# Swaps at the interface of a minibinder and a DNA repair methyltransferase

The starting design is a 63-residue minibinder with three helices and a long acidic loop, set against methylated-DNA--protein-cysteine methyltransferase from Bacillaceae.

Starting design: MSKEYKKAIKARLLELIENDLKEFNKVAKDFLKEEYGFDDFGEDDEDEEFSDEEIEFFKDFFR

Target: MRNTENVYWGSLNHQGWLLYAAATAKGLCCITLPNESFERLAEFVERHFPNANLEPNQAVLEPYLTELKEYLEGKRQKFTVPLDLRGTPFQMSVWKSLLQISYGQWATYSDIAASIGRPSAVRAVGAAIGANPVPFVVPCHRVIGKGGKLTGYRGGLDVKSALLKLENVRIPPSP

Structure prediction before any mutation:
């Protein structure tokens, strides 16, 4: 029975942010946030690729990490690397909607809920955004609360604010 | 949270969603805030219960 999948991982250290990333043959499937350890990446792979062989391979990850590095340096606004997103149908619809938010732009959680045809599920949308397996590339940091509030972010508000500042996102004043 | 602790909380949440929605709401909000940064996005009323649509989402989410 041949059901083993290979998942390769590598890392990037950018100005004190140590980031781990994983990819399958189909594409990038996970990036950790600066406050997350390798254990977070391993748990994600175990959950979504339960028969996978997870092994280090920096060379396999280099195309993905190069684009991530360029983005963090402010030299890249669009990612071209392929993605292998695994989640529930609801999560997938949310993450695909996030991908429509252009660099330097933002949307509200309600905007995302409406865009996927689920305007009464704003909090479920928020949970799906928090569970985003590929931050930076799937732009969960570009989703803002009502009144311009940053509200929450799995990586912490300091990381969310840094990414918004990197992109020159202008958020209206809020209380 | 350790891996085992997170697994235990998810199992409790799946039980609560079927048996005690008020307790589910409290435990789920705490877990989601700690694990995913969930902060009841866009709404100011932190005591508001999840909608029926959101409950169905969470049945899949915590499996």
């Amino acid at each position: 029975m041949r059901n083993t999948e290979n998942v390769y991982w590598g890392s990037l250290n950018h100005q004190g942010w140590l980031l781990y990333a994983a990819a399958t043959a189909k594409g990038l499937c996970c990036i950790t946030l600066p406050n997350e350890s390798f254990e977070r990446l391993a748990e994600f792979v175990e959950r979504h690729f339960p028969n996978a062989n997870l092994e280090p391979n920096q060379a396999v990850l280099e195309p993905y990490l190069t684009e991530l590095k360029e983005y963090l340096e402010g030299k890249r606004q669009k990612f071209t690397v392929p993605l292998d997103l695994r989640g529930t149908p609801f999560q997938m619809s949310v993450w695909k909607s996030l991908l429509q938010i252009s660099y330097g732009q933002w949307a509200t959680y309600s905007d995302i809920a409406a865009s996927i045809g689920r305007p009464s599920a704003v909090r479920a949308v928020g949970a799906a955004i928090g569970a985003n397996p590929v931050p930076f590339v799937v732009p969960c940091h570009r989703v803002i609360g009502k009144g311009g509030k940053l509200t929450g972010y799995r990586g912490g508000l300091d990381v969310k604010s840094a990414l918004l500042k990197l992109e020159n996102v202008r958020i209206p004043p809020s209380p | 949270m350790s891996k085992e602790y997170k697994k235990a909380i998810k199992a409790r949440l799946l039980e609560l969603i079927e048996n005690d929605l008020k307790e589910f709401n409290k435990v789920a909000k705490d877990f989601l805030k700690e694990e995913y940064g969930f902060d009841d996005f866009g709404e100011d009323d932190e005591d508001e219960e999840f909608s029926d649509e959101e409950i169905e989402f969470f049945k899949d989410f915590f499996r």

Every structure and effect on binding here is a computed estimate, and none has been measured. Target residues are always labelled as such; all others are the binder's.

Helix 1 pairs Lys3 and Lys6 with target Glu46 and Glu43. In helix 2, Glu35 forms a salt bridge with target Arg40, and Tyr36 rests on target Gly130 and Ala131. The loop gathers around target Arg123. Helix 3 meets that arginine with Glu54 and lays Phe57, Phe58 and Phe61 along target Ala124, Ala127 and Ala131. This design is the first baseline.

## Trial 1

Q: True or false: swapping Phe57 to Leu and Phe61 to Met would favor binding relative to the baseline.

A: True, as predicted, and both swaps enter the baseline. In helix 3, Leu57 keeps target Phe90 and Ala124 while trading target Ala127 for Arg118. Position 61 moves from target Ala131 to target Gln91 and Ala127. Flexible hydrophobic chains may fit this surface better than rigid rings, though neither swap is tested alone.

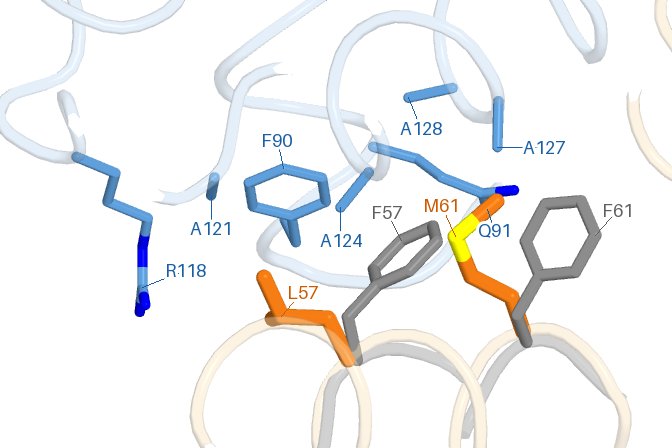
Phe57 to Leu and Phe61 to Met, with old side chains gray, new ones orange, and target residues including Phe90, Gln91 and Ala127 blue. The close-ups each come from a single predicted structure, whose polar contacts are dashed; the discussion ignores those that don't recur across predictions.

## Trial 2

Q: How does swapping Tyr36 to Leu and Gly42 to Glu affect the binder?

A: It probably underperforms the baseline, which stays. Leu36 in helix 2 touches target Ala127, Gly130 and Ala131 just as tyrosine does, and loop position 42 has no steady partner before or after. The contacts do not explain the decline.

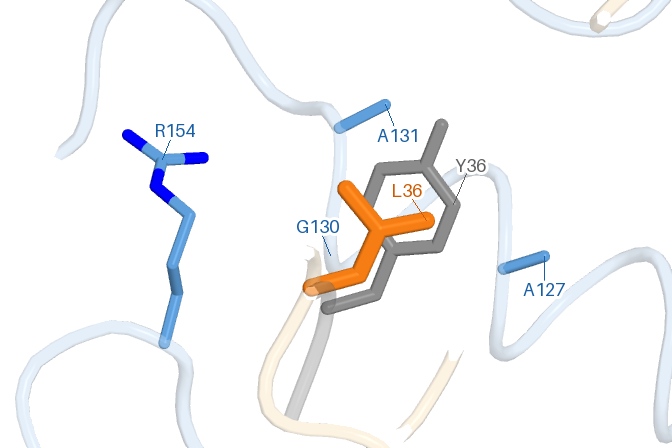
Tyr36 to Leu beside target Ala127, Gly130 and Ala131.

## Trial 3

Q: What does swapping Phe41 to Val and Glu53 to Arg do to affinity?

A: It raises predicted affinity, and both swaps carry forward. In the loop, Phe41 lies against only target Arg123, whereas Val41 also reaches target Tyr109 and Val122. In helix 3, Arg53 replaces a salt bridge to target Arg118 with a pairing of like charges. A snugger loop plausibly outweighs that repulsion.

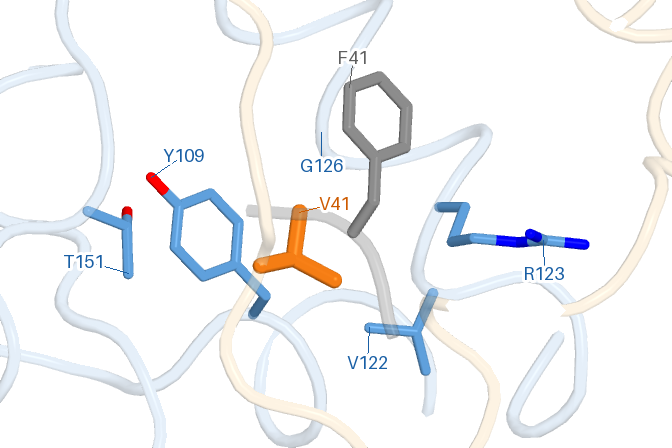
Phe41 to Val among target Tyr109, Val122 and Arg123, with the old binder laid onto the new pose.

## Trial 4

Q: Does the binder bind better after swapping Glu35 to Gln and Gly37 to Pro?

A: No, predicted binding is far worse, so the baseline holds. Gln35 lacks the charge that pairs with target Arg40. Gly37 makes a backbone hydrogen bond with target Tyr153, which proline, rigid and without an amide hydrogen, could disrupt. The variant cannot be placed reliably, so its contacts are unknown.

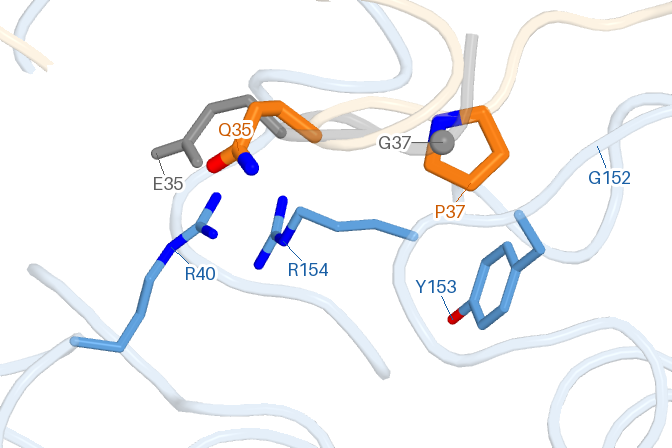
Glu35 to Gln and Gly37 to Pro, overlaid on the baseline pose near target Arg40 and Tyr153.

## Trial 5

Q: True or false: swapping Lys3 to Glu, Lys10 to Gln, Gly42 to Met and Glu46 to Tyr would favor binding.

A: False; the set is predicted to strongly disfavor binding and is dropped. No dependable pose emerges. Glu3 would face target Glu46 with a like charge, perhaps outweighing any relief from removing Lys10 beside target Arg47. Met42 and Tyr46 add bulk where the loop only grazes the target.

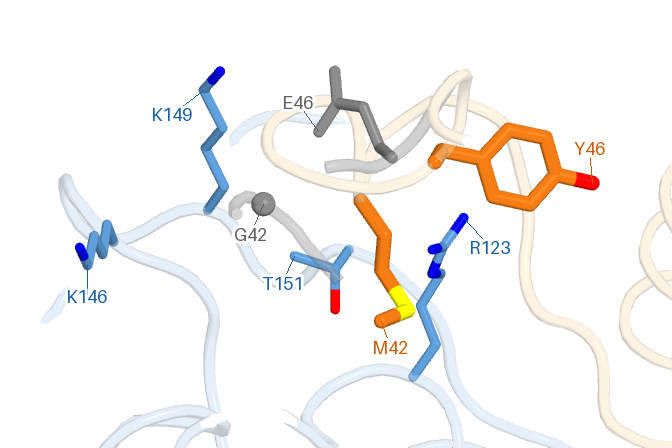
Gly42 to Met and Glu46 to Tyr near target Arg123, Lys146 and Lys149.

## Trial 6

Q: How does the binder fare after swapping Gly42 to Asp, Glu43 to Gly, Glu46 to Gln and Phe50 to Tyr?

A: It probably falls far below the baseline, which remains. Before the swaps, Glu43 hydrogen-bonds to target Ser110 and Phe50 leans on target Arg123; afterward, the binder's placement is uncertain. Moving a glycine may reshape the loop, but the four effects cannot be separated.

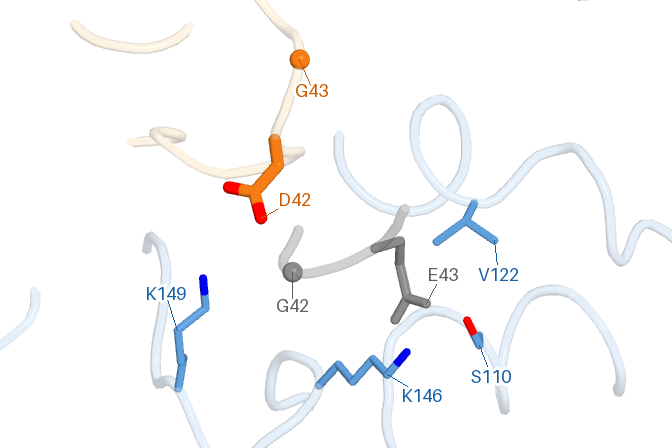
Gly42 to Asp and Glu43 to Gly, overlaid on the baseline pose near target Ser110, Val122 and Lys146.

## Trial 7

Q: What happens to affinity on swapping Gly37 to Glu and Val41 to Ser?

A: Predicted affinity drops sharply, and neither swap is kept. The complex has no trustworthy arrangement. Small, polar serine would offer less to target Tyr109, Val122 and Arg123 than valine does, and a side chain at 37 may strain the loop beside target Tyr153.

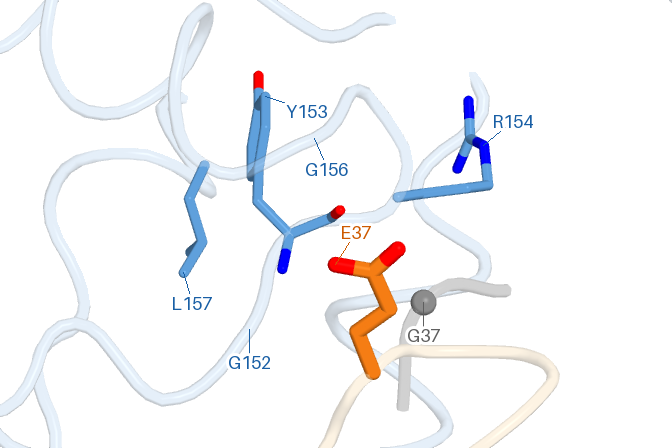
Gly37 to Glu beside target Gly152, Tyr153 and Arg154.

## Trial 8

Q: Is binding better after swapping Lys29 to Glu, Glu43 to Asp, Phe50 to Leu and Glu54 to Asp?

A: No, it is modelled as much worse, and the baseline stands. Glu29 in helix 2 removes a positive charge near target Arg123, yet no clear pose results. The shorter aspartates may fall short of target Ser110 and Arg123, and Leu50 lacks the flat ring that lies against that arginine.

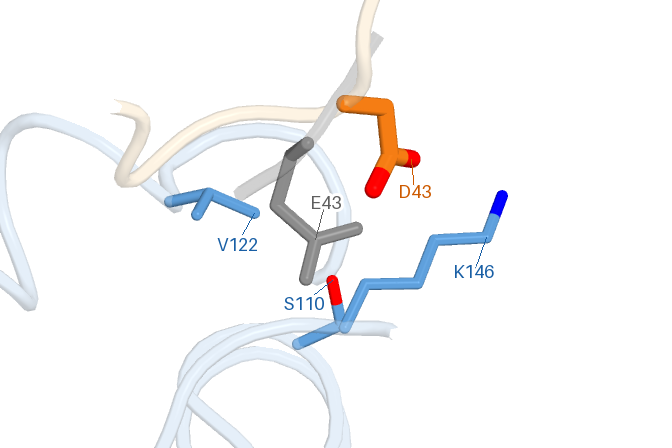
Glu43 to Asp near target Ser110, Val122 and Lys146.

## Trial 9

Q: True or false: swapping Asp45 to His and Asp60 to Asn would favor binding.

A: False; computed binding suffers greatly, and the pair is discarded. Loop position 45 loses its backbone hydrogen bond to target Arg123. In helix 3, position 60 loses one to target Arg47 and now only brushes target Thr88. Asp40's salt bridge to target Lys149 also disappears. Removing two acids may weaken attraction to this basic surface.

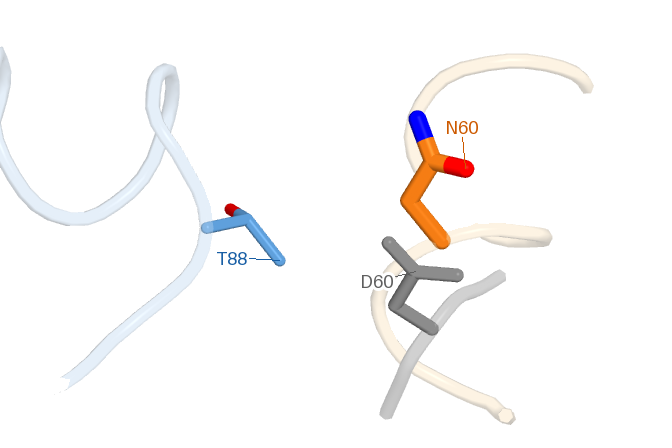
Asp60 to Asn beside target Thr88.

## Trial 10

Q: How does a variant swapping Asp40 to His and Phe58 to Val compare with the baseline?

A: It probably performs far worse, so the baseline is unchanged. His40 gives up the charge facing target Lys149, and Val58 may be too short to cover target Ala124 and Ala127 as phenylalanine does. Without a reliable pose, both explanations are tentative.

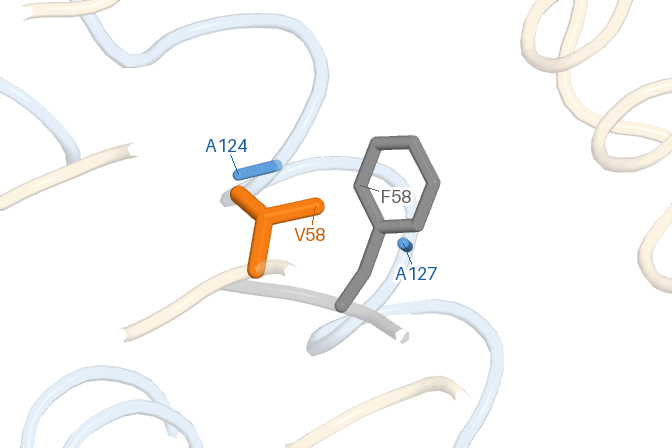
Phe58 to Val beside target Ala124 and Ala127.

## Trial 11

Q: What does swapping Glu46 to Arg and Glu54 to Tyr do to affinity?

A: It greatly reduces expected affinity, and both swaps are left behind. Glu46 skims target Arg123 and Glu54 forms a salt bridge with it; their replacements cannot be located with confidence. A positive charge and a bulky ring likely suit that arginine less than two acids.

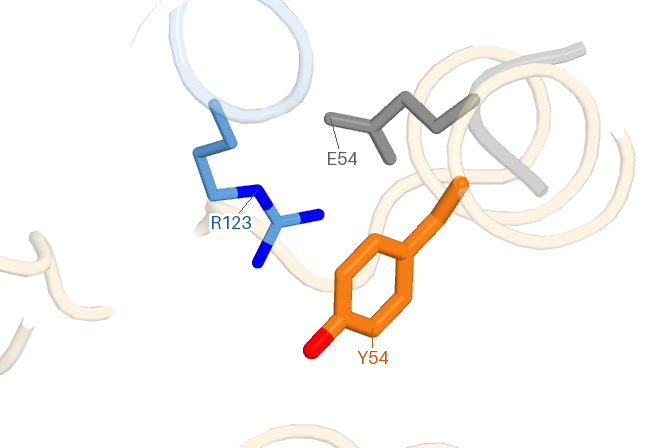
Glu54 to Tyr, overlaid on the baseline pose beside target Arg123.

## Trial 12

Q: Does swapping Glu54 to Gln and Phe58 to His improve binding?

A: No, the prediction is far worse, and the baseline stays. The variant finds no convincing placement. Glutamine keeps glutamate's size but cannot form the salt bridge to target Arg123, while polar histidine may be a poor partner for the methyl groups of target Ala124 and Ala127.

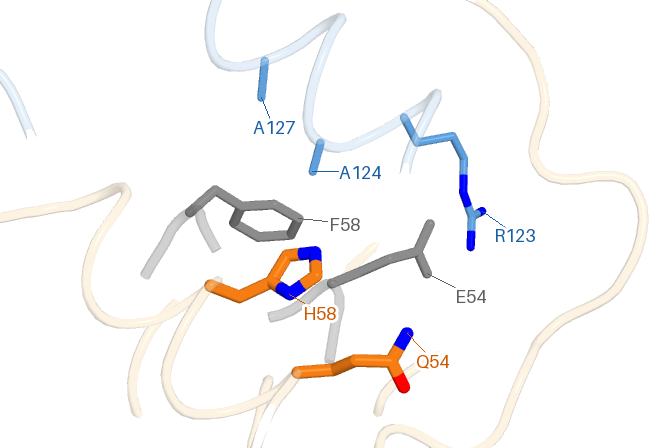
Glu54 to Gln and Phe58 to His, overlaid on the baseline pose near target Arg123, Ala124 and Ala127.

## Trial 13

Q: True or false: swapping Gly37 to Lys and Met61 to Tyr would favor binding.

A: False; modelled binding is much poorer, and neither swap survives. Tyrosine may crowd methionine's spot on target Ala127, though the new contacts are unresolved. Proline, glutamate and lysine at 37 all accompany large losses, suggesting that the backbone meeting target Tyr153 prefers glycine.

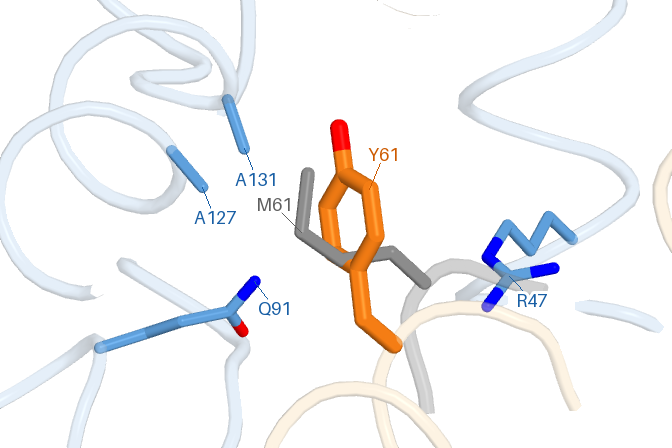
Met61 to Tyr, overlaid on the baseline pose near target Gln91, Ala127 and Ala131.

## Trial 14

Q: How does swapping Asp39 to Glu, Glu43 to Arg, Glu48 to Ser and Phe50 to Ile affect the binder?

A: It probably trails the baseline by a wide margin and is set aside. Asp39 has little contact to lose, but Glu43 meets target Ser110 and Val122, and Glu48's backbone and Phe50 hold target Arg123. Losing two acids and a ring may explain why the variant has no well-defined pose.

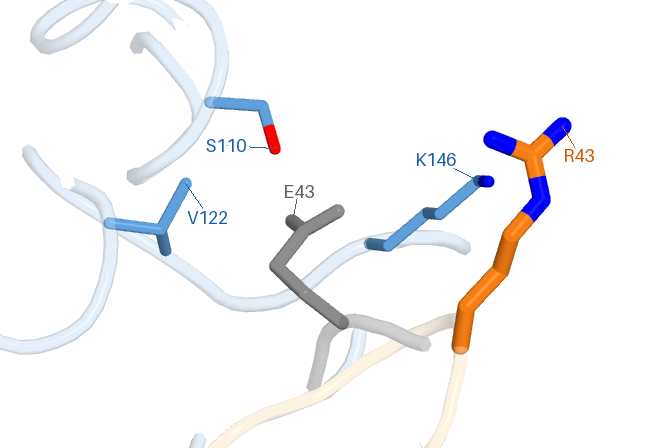
Glu43 to Arg near target Ser110, Val122 and Lys146.

## Trial 15

Q: What happens to affinity on swapping Glu35 to Leu, Asp40 to Asn, Gly42 to Glu and Glu43 to Asn?

A: Computed affinity falls steeply, leaving the baseline in place. Glu42 takes over Glu43's contacts with target Ser110 and Val122, while Asn43 shifts to target Lys146. That apparently cannot offset losing the salt bridges from Glu35 to target Arg40 and from Asp40 to target Lys149.

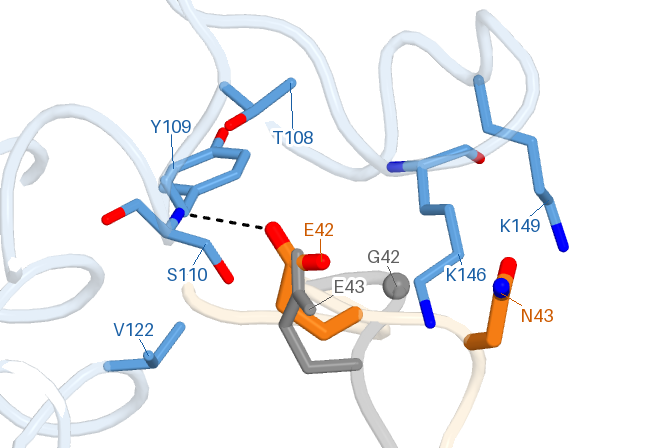
Gly42 to Glu and Glu43 to Asn among target Ser110, Val122 and Lys146.

## Trial 16

Q: Does the binder bind better after swapping Glu48 to Asp and Glu54 to Gln?

A: No, it is expected to bind far worse, and the baseline holds. Both original residues engage target Arg123, Glu48 through its backbone and Glu54 through its charge. Mild as the swaps look, the pose becomes unreliable. Every replacement of Glu54 accompanies a steep decline, hinting that both its length and charge matter.

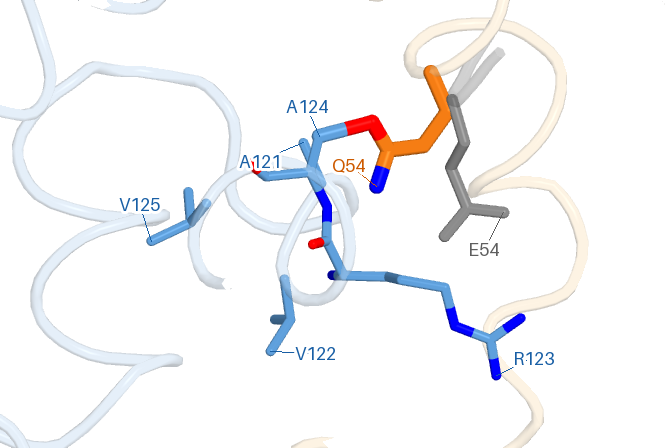
Glu54 to Gln beside target Val122, Arg123 and Ala124.

## Trial 17

Q: True or false: swapping Glu43 to Ala and Leu57 to Ser would favor binding.

A: False; predicted binding is about the same, so the baseline is retained. Ala43 trades target Ser110 and Val122 for target Arg123, and Ser57 only skims target Phe90 and Ala124. Gly37's bond to target Tyr153 is lost too, so that bond seems dispensable. New loop contacts may compensate: Asp40 switches from target Lys149 to target Arg123, and Asp39 and Val41 settle against target Thr151.

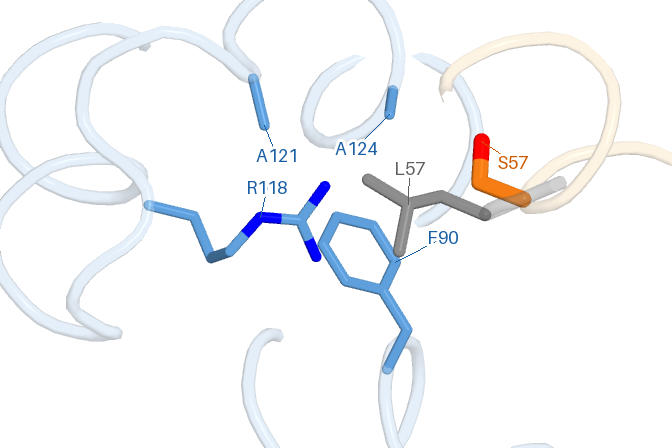
Leu57 to Ser near target Phe90, Arg118 and Ala124.

## Trial 18

Q: How does the binder fare after swapping Lys10 to Arg, Tyr36 to Trp, Arg53 to Glu and Phe58 to Ile?

A: It probably outperforms the baseline, and all four swaps are kept. Trp36's larger ring retains target Gly130 and Ala131 and adds target Arg154. Glu53 restores the salt bridge to target Arg118 and hydrogen-bonds to target Ser120. Arg10 rests against target Arg47 despite their like charges. Ile58 keeps target Ala124 but leaves target Ala127, which Leu32 now touches. Glu54 loses its salt bridge but hydrogen-bonds to the backbone of target Val122, Arg123 and Ala124. Broader packing and the restored charge pair plausibly help, though no swap is isolated.

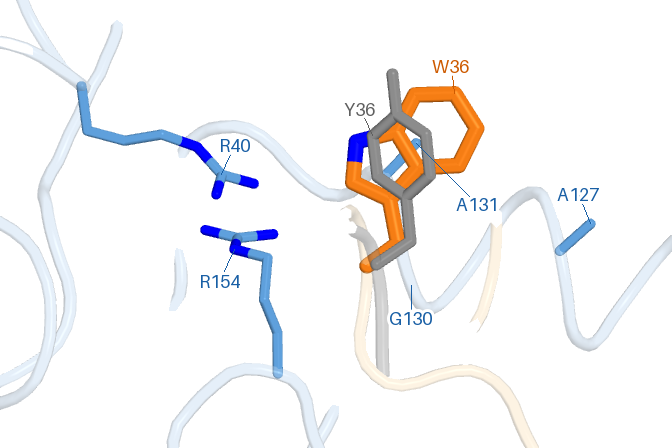
Tyr36 to Trp among target Gly130, Ala131 and Arg154.

## What this target wants from a binder

The best design combines trials 1, 3 and 18. It has a confidently modelled interface and is predicted to bind far better than the start.

Final design: MSKEYKKAIRARLLELIENDLKEFNKVAKDFLKEEWGFDDVGEDDEDEEFSDEEIELIKDMFR

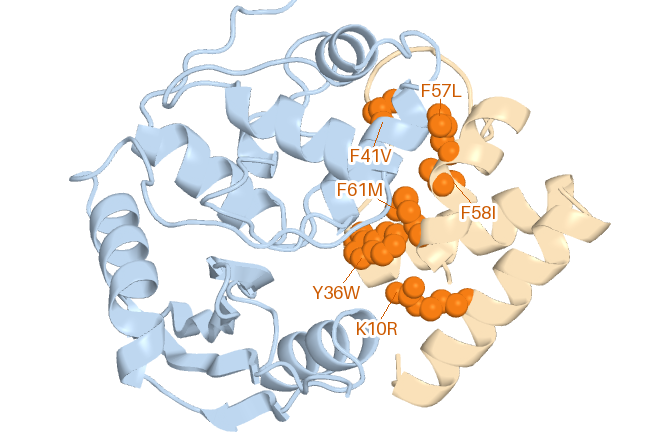
The final complex, with the target pale blue, the binder pale orange and side chains that differ from the start as orange spheres.

The predictions favor hydrophobic cover over the target helix bearing Ala124, Ala127 and Ala131: a large aromatic at binder position 36, phenylalanines at 38 and 50, and nonaromatic chains at 32, 57, 58 and 61. Position 57 appears forgiving, whereas valine or histidine at 58 and tyrosine at 61 occur only in much poorer variants.

Around target Arg123, they favor Glu54 and an acidic loop with glycines at 37 and 42 and a compact hydrophobic residue at 41. At the edges, Lys3, Glu35 and Glu53 complement target Glu46, Arg40 and Arg118, although position 53 also tolerates arginine.

Because the swaps come in groups, each preference is an inference. On that footing, the predictions argue against replacing Glu54, filling the loop's glycine positions, or stripping several acids from the face that meets the target's arginines.